# Fitting a minibinder to a Halomonas peptidase M17 N-terminal domain

The starting design is an 81-residue minibinder that lays two helices and a strand against its target, a Halomonas protein containing a peptidase M17 leucyl aminopeptidase N-terminal domain.

Target sequence: MEFSVQTANPAKTETACLLVPVFKGSDLLPTVAKLDDASERLIGQLLERGDFDAALGNVQMVPFAPGLGAERILLVGLGEREKCQEAAFIKALDAAMAALVKLLSTKPV

Starting binder: SKRRLRVTLIKGDPKGGAASAEAEITGASDAELFATIKRLMEEAAEKLLGTPSLSAVPKEIMKNTPDDPVFTLDVSESSDN

The two are predicted to dock like this:
Amino acid sequence: MEFSVQTANPAKTETACLLVPVFKGSDLLPTVAKLDDASERLIGQLLERGDFDAALGNVQMVPFAPGLGAERILLVGLGEREKCQEAAFIKALDAAMAALVKLLSTKPV
Amino acid sequence: SKRRLRVTLIKGDPKGGAASAEAEITGASDAELFATIKRLMEEAAEKLLGTPSLSAVPKEIMKNTPDDPVFTLDVSESSDN
């Protein structure tokens, strides 16, 4: 039961996992760029160093997210921007959901 | 052990809004967890974007506006006491 204005800043939202969609290359979606700024360039650095390859369907769980309200982020590769269509996004989301299931299966008790 | 899953879809502009869906799960298999997460994502998309189709999310992303949405997943556990 939230109050009258549902203002939600994804950088400040307290959550166990924040899903972060990224394309190959250095161009971040506008929301993701704000998350990158708030996290001291966590996302941009992982991409620039090659620690995460944003190929379609690749995912990486990052178990900490400094500067964000999230405990962790899940990077979700969308592939090349010019090839991103509904089918490609659904494939990437399926990979993300599988990673979330794995997180839930290894975390709780 | 009893867990509550919450999926939230959040627009990037703080005033763009957010919508959530929740489910309780007990002893779920991986397949049941996957199906539950997917259903919650669809419900959140319906609340925020007006359609239960997850394909509405990439349509919002392709607009390339400052309020493109992101998903969160939350888990709370009430049986750890």

The binder's third strand pairs with the target strand carrying Cys17 and Leu19. Its first helix covers the target's helical face from Asp94 to Ser105, and its second lies over the target's Glu86, Phe89 and Leu93. All structures and outcomes here are computed, and none has been measured. Each trial makes swaps in the template, the best binder so far, and is compared with it.

## Trial 1: p.Val57Ile

The calculation favors p.Val57Ile. In the binder's second helix, both valine and isoleucine rest on the target's Phe89, and the extra carbon may fill the space beside that ring better. The binder's Ile61 also gains contact with the target's Phe23. Ile57 joins the template.

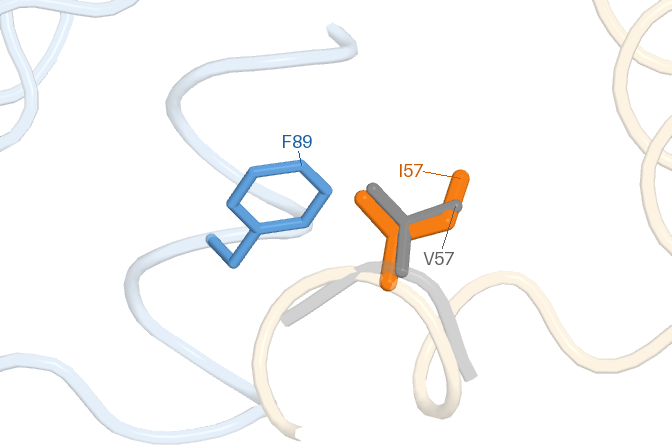
Binder p.Val57Ile beside target Phe89, with the old side chain gray, the new one orange and the target blue. The close-ups each come from a single predicted structure, whose polar contacts are dashed; the text goes by what most predictions agree on, which may be fewer bonds.

## Trial 2: p.Thr65Asp

With p.Thr65Asp, the ranking is essentially unchanged. Either loop residue only grazes the target's Pro30, so the new charge has no evident partner. Thr65 stays.

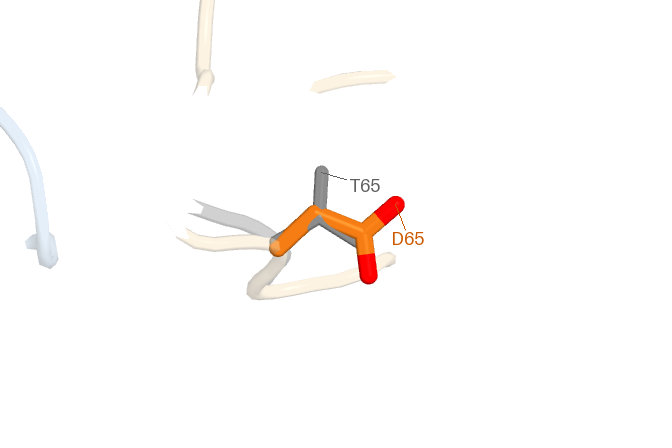
Binder p.Thr65Asp, with no target residue near enough to draw.

## Trial 3: p.Ala18Ser

The swap p.Ala18Ser makes no appreciable difference in silico. Alanine, on the binder's second strand, brushes the target's Gln6, while serine finds no lasting contact. The template keeps alanine.

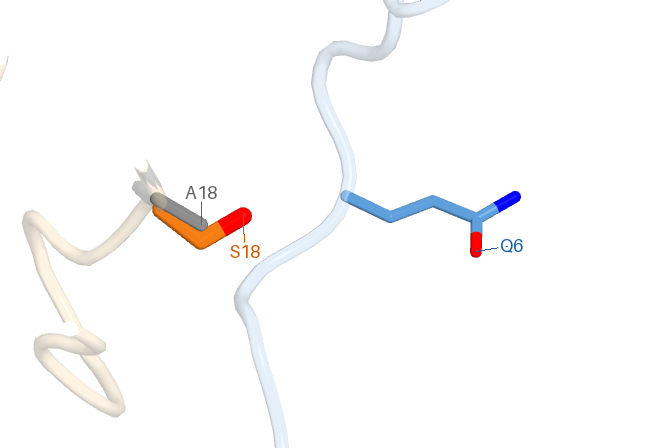
Binder p.Ala18Ser near target Gln6.

## Trial 4: p.Asp74Glu

The swap p.Asp74Glu is predicted to weaken binding. Aspartate, on the binder's third strand, hydrogen-bonds to the target's Thr15 and the backbone of Ala16, whereas glutamate merely skims both. The charge is the same, so the longer side chain probably overshoots its partners. Asp74 stays.

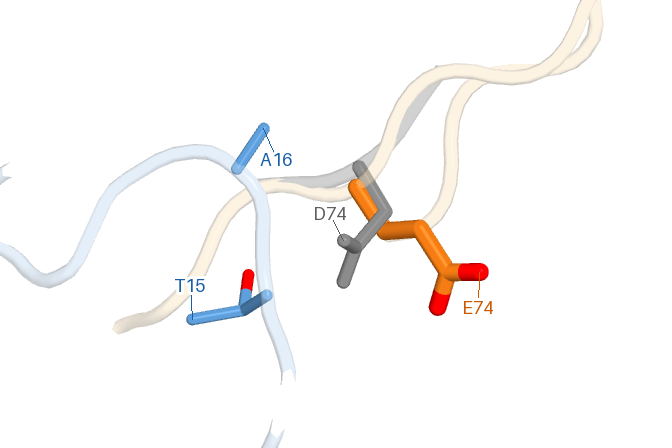
Binder p.Asp74Glu with target Thr15 and Ala16.

## Trial 5: p.Pro58Arg

With p.Pro58Arg, the modelled interaction gets stronger. Proline, in the binder's second helix, sits against the target's Glu86 and Phe89. Arginine keeps those contacts, adds Gln85 and hydrogen-bonds to the backbone of Cys84. Reaching that target loop may explain the gain, as may relieving the helix of a proline. Arg58 is carried forward.

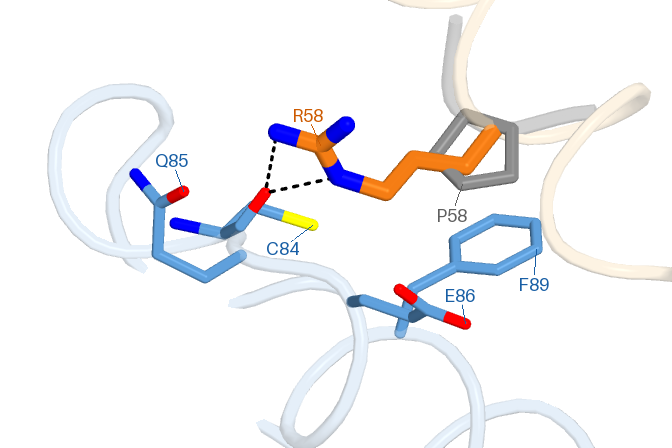
Binder p.Pro58Arg among target Cys84, Gln85, Glu86 and Phe89.

## Trial 6: p.Lys11Gln + p.Thr65Ser + p.Pro69Ala

Together, p.Lys11Gln + p.Thr65Ser + p.Pro69Ala rank worse. Binder positions 11 and 65 remain at the fringe of the target's Ala8 and Pro30, respectively, and position 69 loses a faint touch on its Pro21. These small changes neither explain the drop nor single out a swap. None is kept.

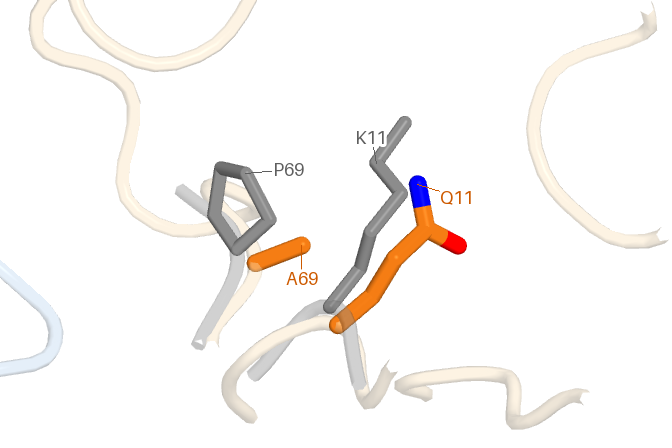
Binder p.Lys11Gln and p.Pro69Ala, with no target residue close enough to show.

## Trial 7: p.Ala18Ser

On the current template, p.Ala18Ser again ranks about the same. Alanine's glancing contact, now with the target's Ala8, disappears with serine, apparently at little cost. The template is unchanged.

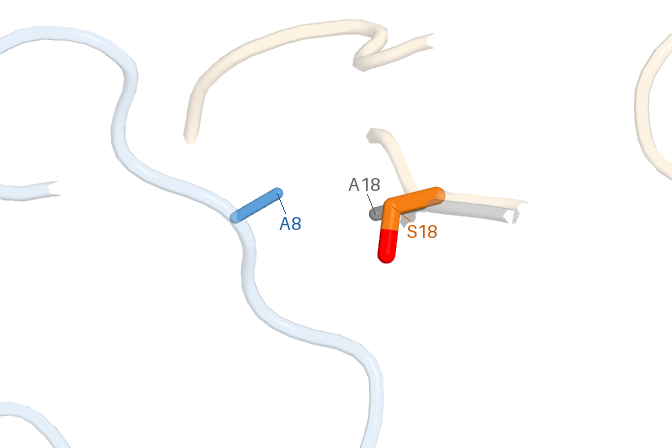
Binder p.Ala18Ser near target Ala8.

## Trial 8: p.Asp68Glu

The calculation is indifferent to p.Asp68Glu. Aspartate, in a binder loop, hydrogen-bonds with the target's Thr31. Glutamate preserves this and also reaches Leu29, Pro30 and the backbone of Val32, yet the wider footprint brings no advantage. Asp68 stays.

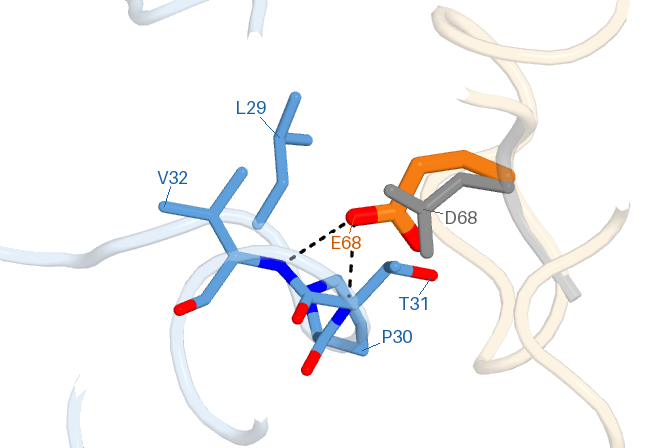
Binder p.Asp68Glu with target Leu29, Pro30, Thr31 and Val32.

## Trial 9: p.Pro66Leu

The p.Pro66Leu variant underperforms in silico. The binder's backbone at Pro66 hydrogen-bonds to the target's Thr31, but leucine loses that bond and only brushes Pro30, Thr31 and Lys34. Proline's rigid ring probably holds the loop in position, and it is retained.

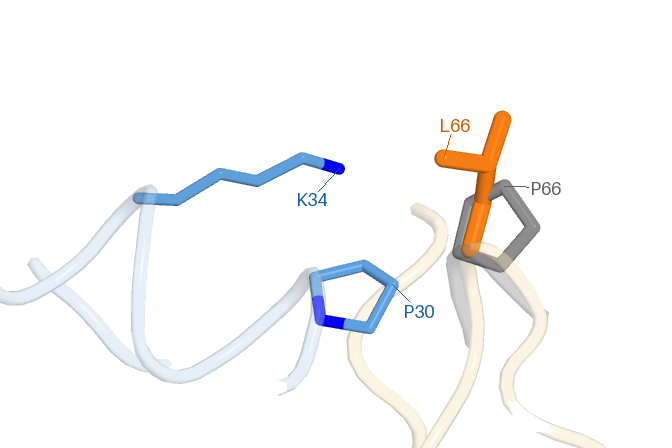
Binder p.Pro66Leu near target Pro30 and Lys34.

## Trial 10: p.Leu73Arg

The calculation disfavors p.Leu73Arg. Like leucine, arginine pairs its backbone with the target's Cys17 and touches Leu100, though a backbone bond to Thr15 goes. The binder's Arg3 and Leu5 also lose hold of the target's Leu104. A long, charged side chain likely unsettles this hydrophobic cluster, and Leu73 stays.

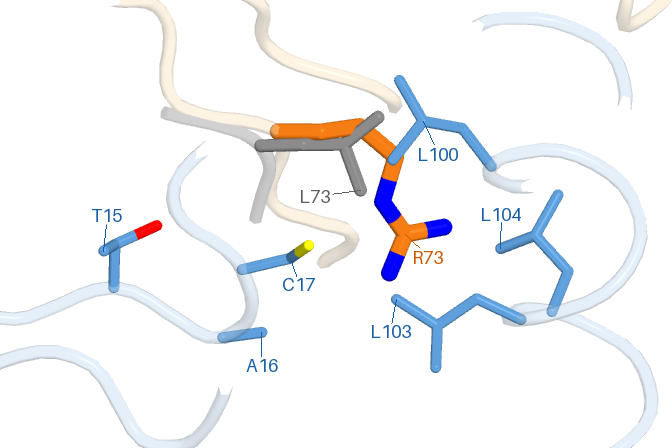
Binder p.Leu73Arg between target Thr15 to Cys17 and Leu100, Leu103 and Leu104.

## Trial 11: p.Lys11Thr

The swap p.Lys11Thr ranks worse. Lysine, on the binder's first strand, hardly reaches the target's Ala8, and threonine is just as marginal against Ala8 and Pro10. The contacts offer no explanation. Lys11 remains.

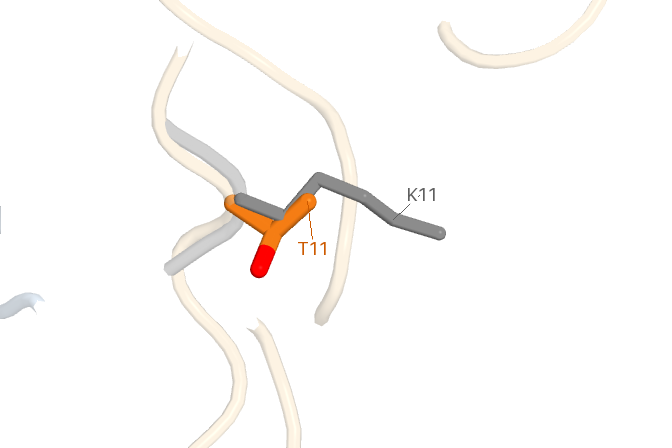
Binder p.Lys11Thr, with no target residue within drawing range.

## Trial 12: p.Phe34Leu

With p.Phe34Leu, the modelled interaction gets weaker. From the binder's first helix, phenylalanine spans the target's Asp94, Met97, Ala98 and Val101, while leucine only grazes Met97 and Val101. This patch seems to need the ring's breadth as well as its hydrophobicity. Phe34 is kept.

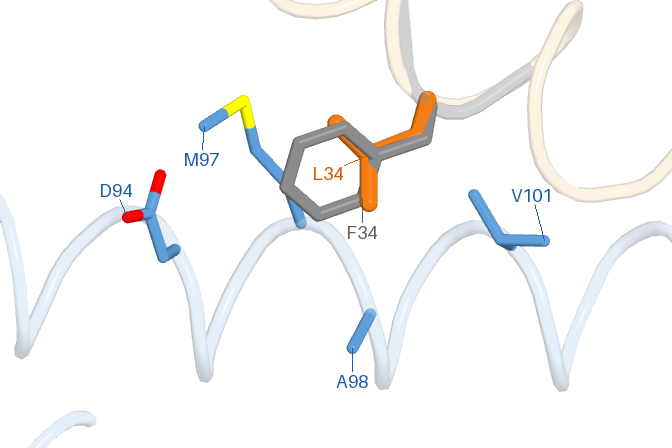
Binder p.Phe34Leu over target Asp94, Met97, Ala98 and Val101.

## Trial 13: p.Ile10Met + p.Ala18Ser + p.Val75Pro

The combination p.Ile10Met + p.Ala18Ser + p.Val75Pro outperforms the template in silico. Methionine covers the target's Ala8, Pro10 and Thr13 as isoleucine did, and proline replaces valine against its Leu104. Serine again has no stable partner.

Serine alone was neutral earlier, which hints at a role for the flexible methionine or the rigid proline, but neither is isolated and the contacts give no clear cause. All three swaps enter the template.

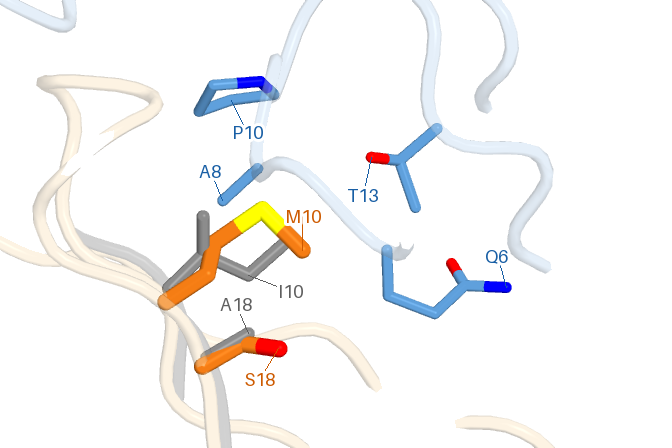
Binder p.Ile10Met and p.Ala18Ser with target Gln6, Ala8, Pro10 and Thr13.

## Trial 14: p.Phe71Ile

The p.Phe71Ile variant ranks level with the template. Both residues, on the binder's third strand, pair with the backbone of the target's Leu19 and lean on its side chain. An aromatic ring appears optional here, but Phe71 stays.

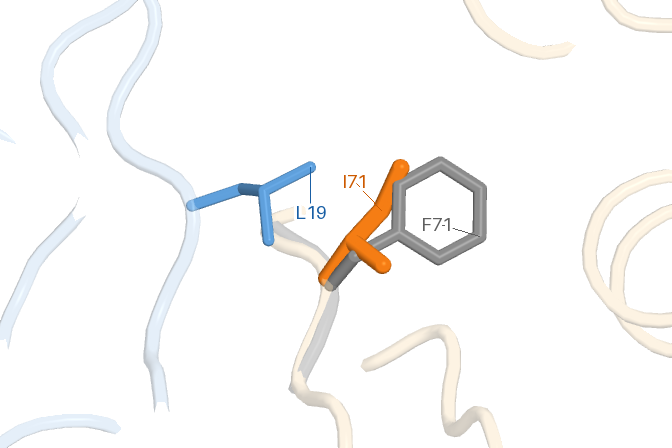
Binder p.Phe71Ile against target Leu19.

## Trial 15: p.Arg58Tyr

Predicted binding holds steady with p.Arg58Tyr. Tyrosine reproduces arginine's hydrogen bond to the target's Cys84 backbone and its contacts with Gln85 and Phe89, and also lies against Cys84 and Glu86. Positive charge therefore seems unnecessary at this position. The template retains Arg58.

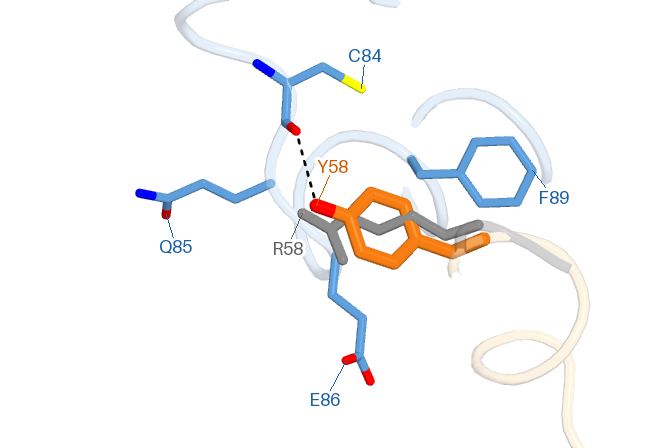
Binder p.Arg58Tyr among target Cys84, Gln85, Glu86 and Phe89.

## Trial 16: p.Gly17Phe + p.Ile37Tyr + p.Thr65Trp

The calculation strongly disfavors p.Gly17Phe + p.Ile37Tyr + p.Thr65Trp. Phenylalanine reaches the target's Val5 where glycine had no steady partner, and tryptophan, like threonine, only skims its Pro30. In the binder's first helix, tyrosine keeps isoleucine's contacts with the target's Met97, Leu100 and Leu104 but loses Val101.

The binder's Phe34 also leaves Val101, and its Leu5 leaves Leu104. Tyrosine may crowd this face, or the loop may need its glycine, but the blame cannot be divided. All three swaps are dropped.

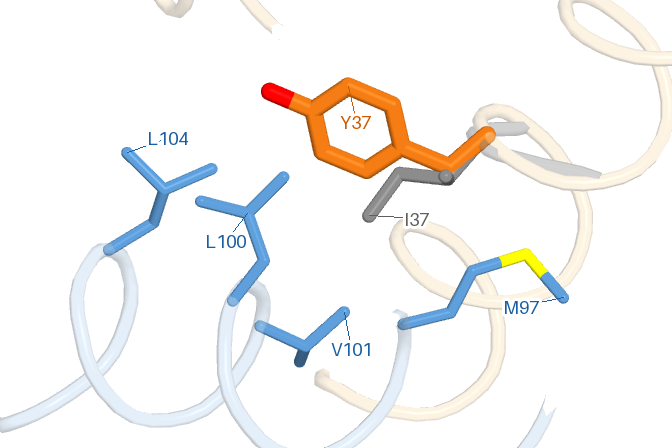
Binder p.Ile37Tyr against target Met97, Leu100, Val101 and Leu104.

## Trial 17: p.Asp74Tyr

The swap p.Asp74Tyr ranks worse. Tyrosine still rests on the target's Thr15 but gives up aspartate's hydrogen bonds to Thr15 and Ala16. Glutamate lost the same bonds, which suggests that this site suits a short hydrogen-bond acceptor. Asp74 is retained.

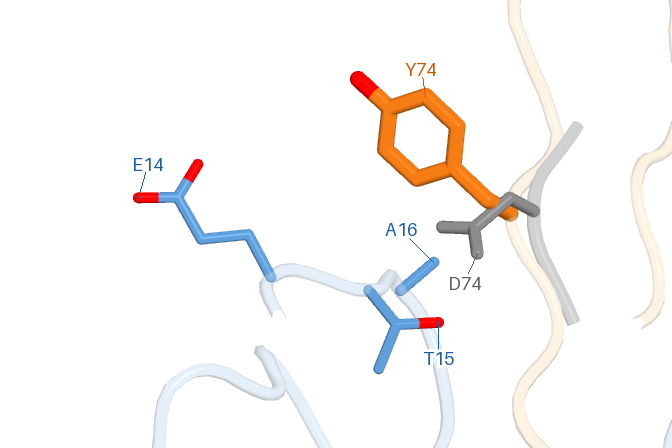
Binder p.Asp74Tyr beside target Glu14, Thr15 and Ala16.

## Trial 18: p.Leu5Lys

The swap p.Leu5Lys is predicted to weaken binding sharply. Lysine, on the binder's first strand, still touches the target's Leu104 as leucine did, but the binder's Arg3 loses its hydrogen bond to that residue's backbone. As at binder position 73, a charge probably sits badly in the nonpolar cluster. Leu5 stays.

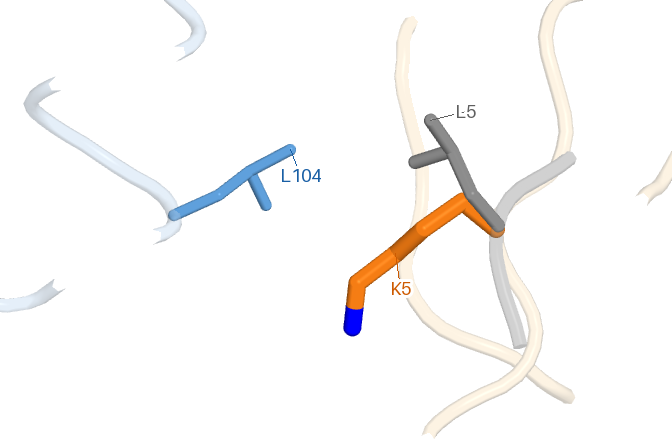
Binder p.Leu5Lys against target Leu104.

## The final design

The best design comes from trial 13 and carries p.Ile10Met + p.Ala18Ser + p.Val57Ile + p.Pro58Arg + p.Val75Pro. It ranks far better than the start, and its interface is predicted with confidence.

Final binder: SKRRLRVTLMKGDPKGGSASAEAEITGASDAELFATIKRLMEEAAEKLLGTPSLSAIRKEIMKNTPDDPVFTLDPSESSDN

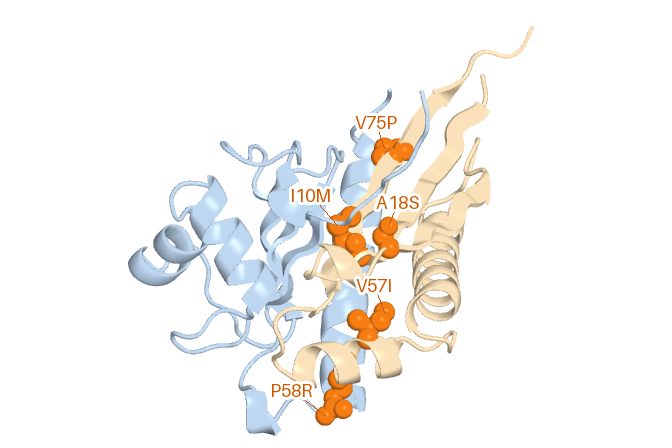
The final complex, with the target pale blue, the binder pale orange and side chains that differ from the start as orange spheres.

## What this target wants

The predictions favor hydrophobic cover for the target's Met97, Leu100, Val101 and Leu104, supplied by a broad ring at binder position 34 and aliphatic side chains at 5, 37 and 73. Over the target's Phe89, they prefer isoleucine to valine at binder position 57. At 58, arginine and tyrosine serve equally, both reaching the target's Cys84 backbone.

The modelled strand pairing through binder positions 71 and 73 persists, with phenylalanine or isoleucine at 71. Flanking it, the calculation favors the short Asp74 at the target's Thr15 and Ala16, and Pro66 with either aspartate or glutamate at 68 beside the target's Thr31. The binder's Met10, Ser18 and Pro75 are favored only as a set.

The predictions argue against positive charge at binder positions 5 and 73, leucine at 34 or 66, larger side chains at 74, and the combined aromatics at 17, 37 and 65. They also favor leaving the binder's Lys11 alone, however little it touches the target.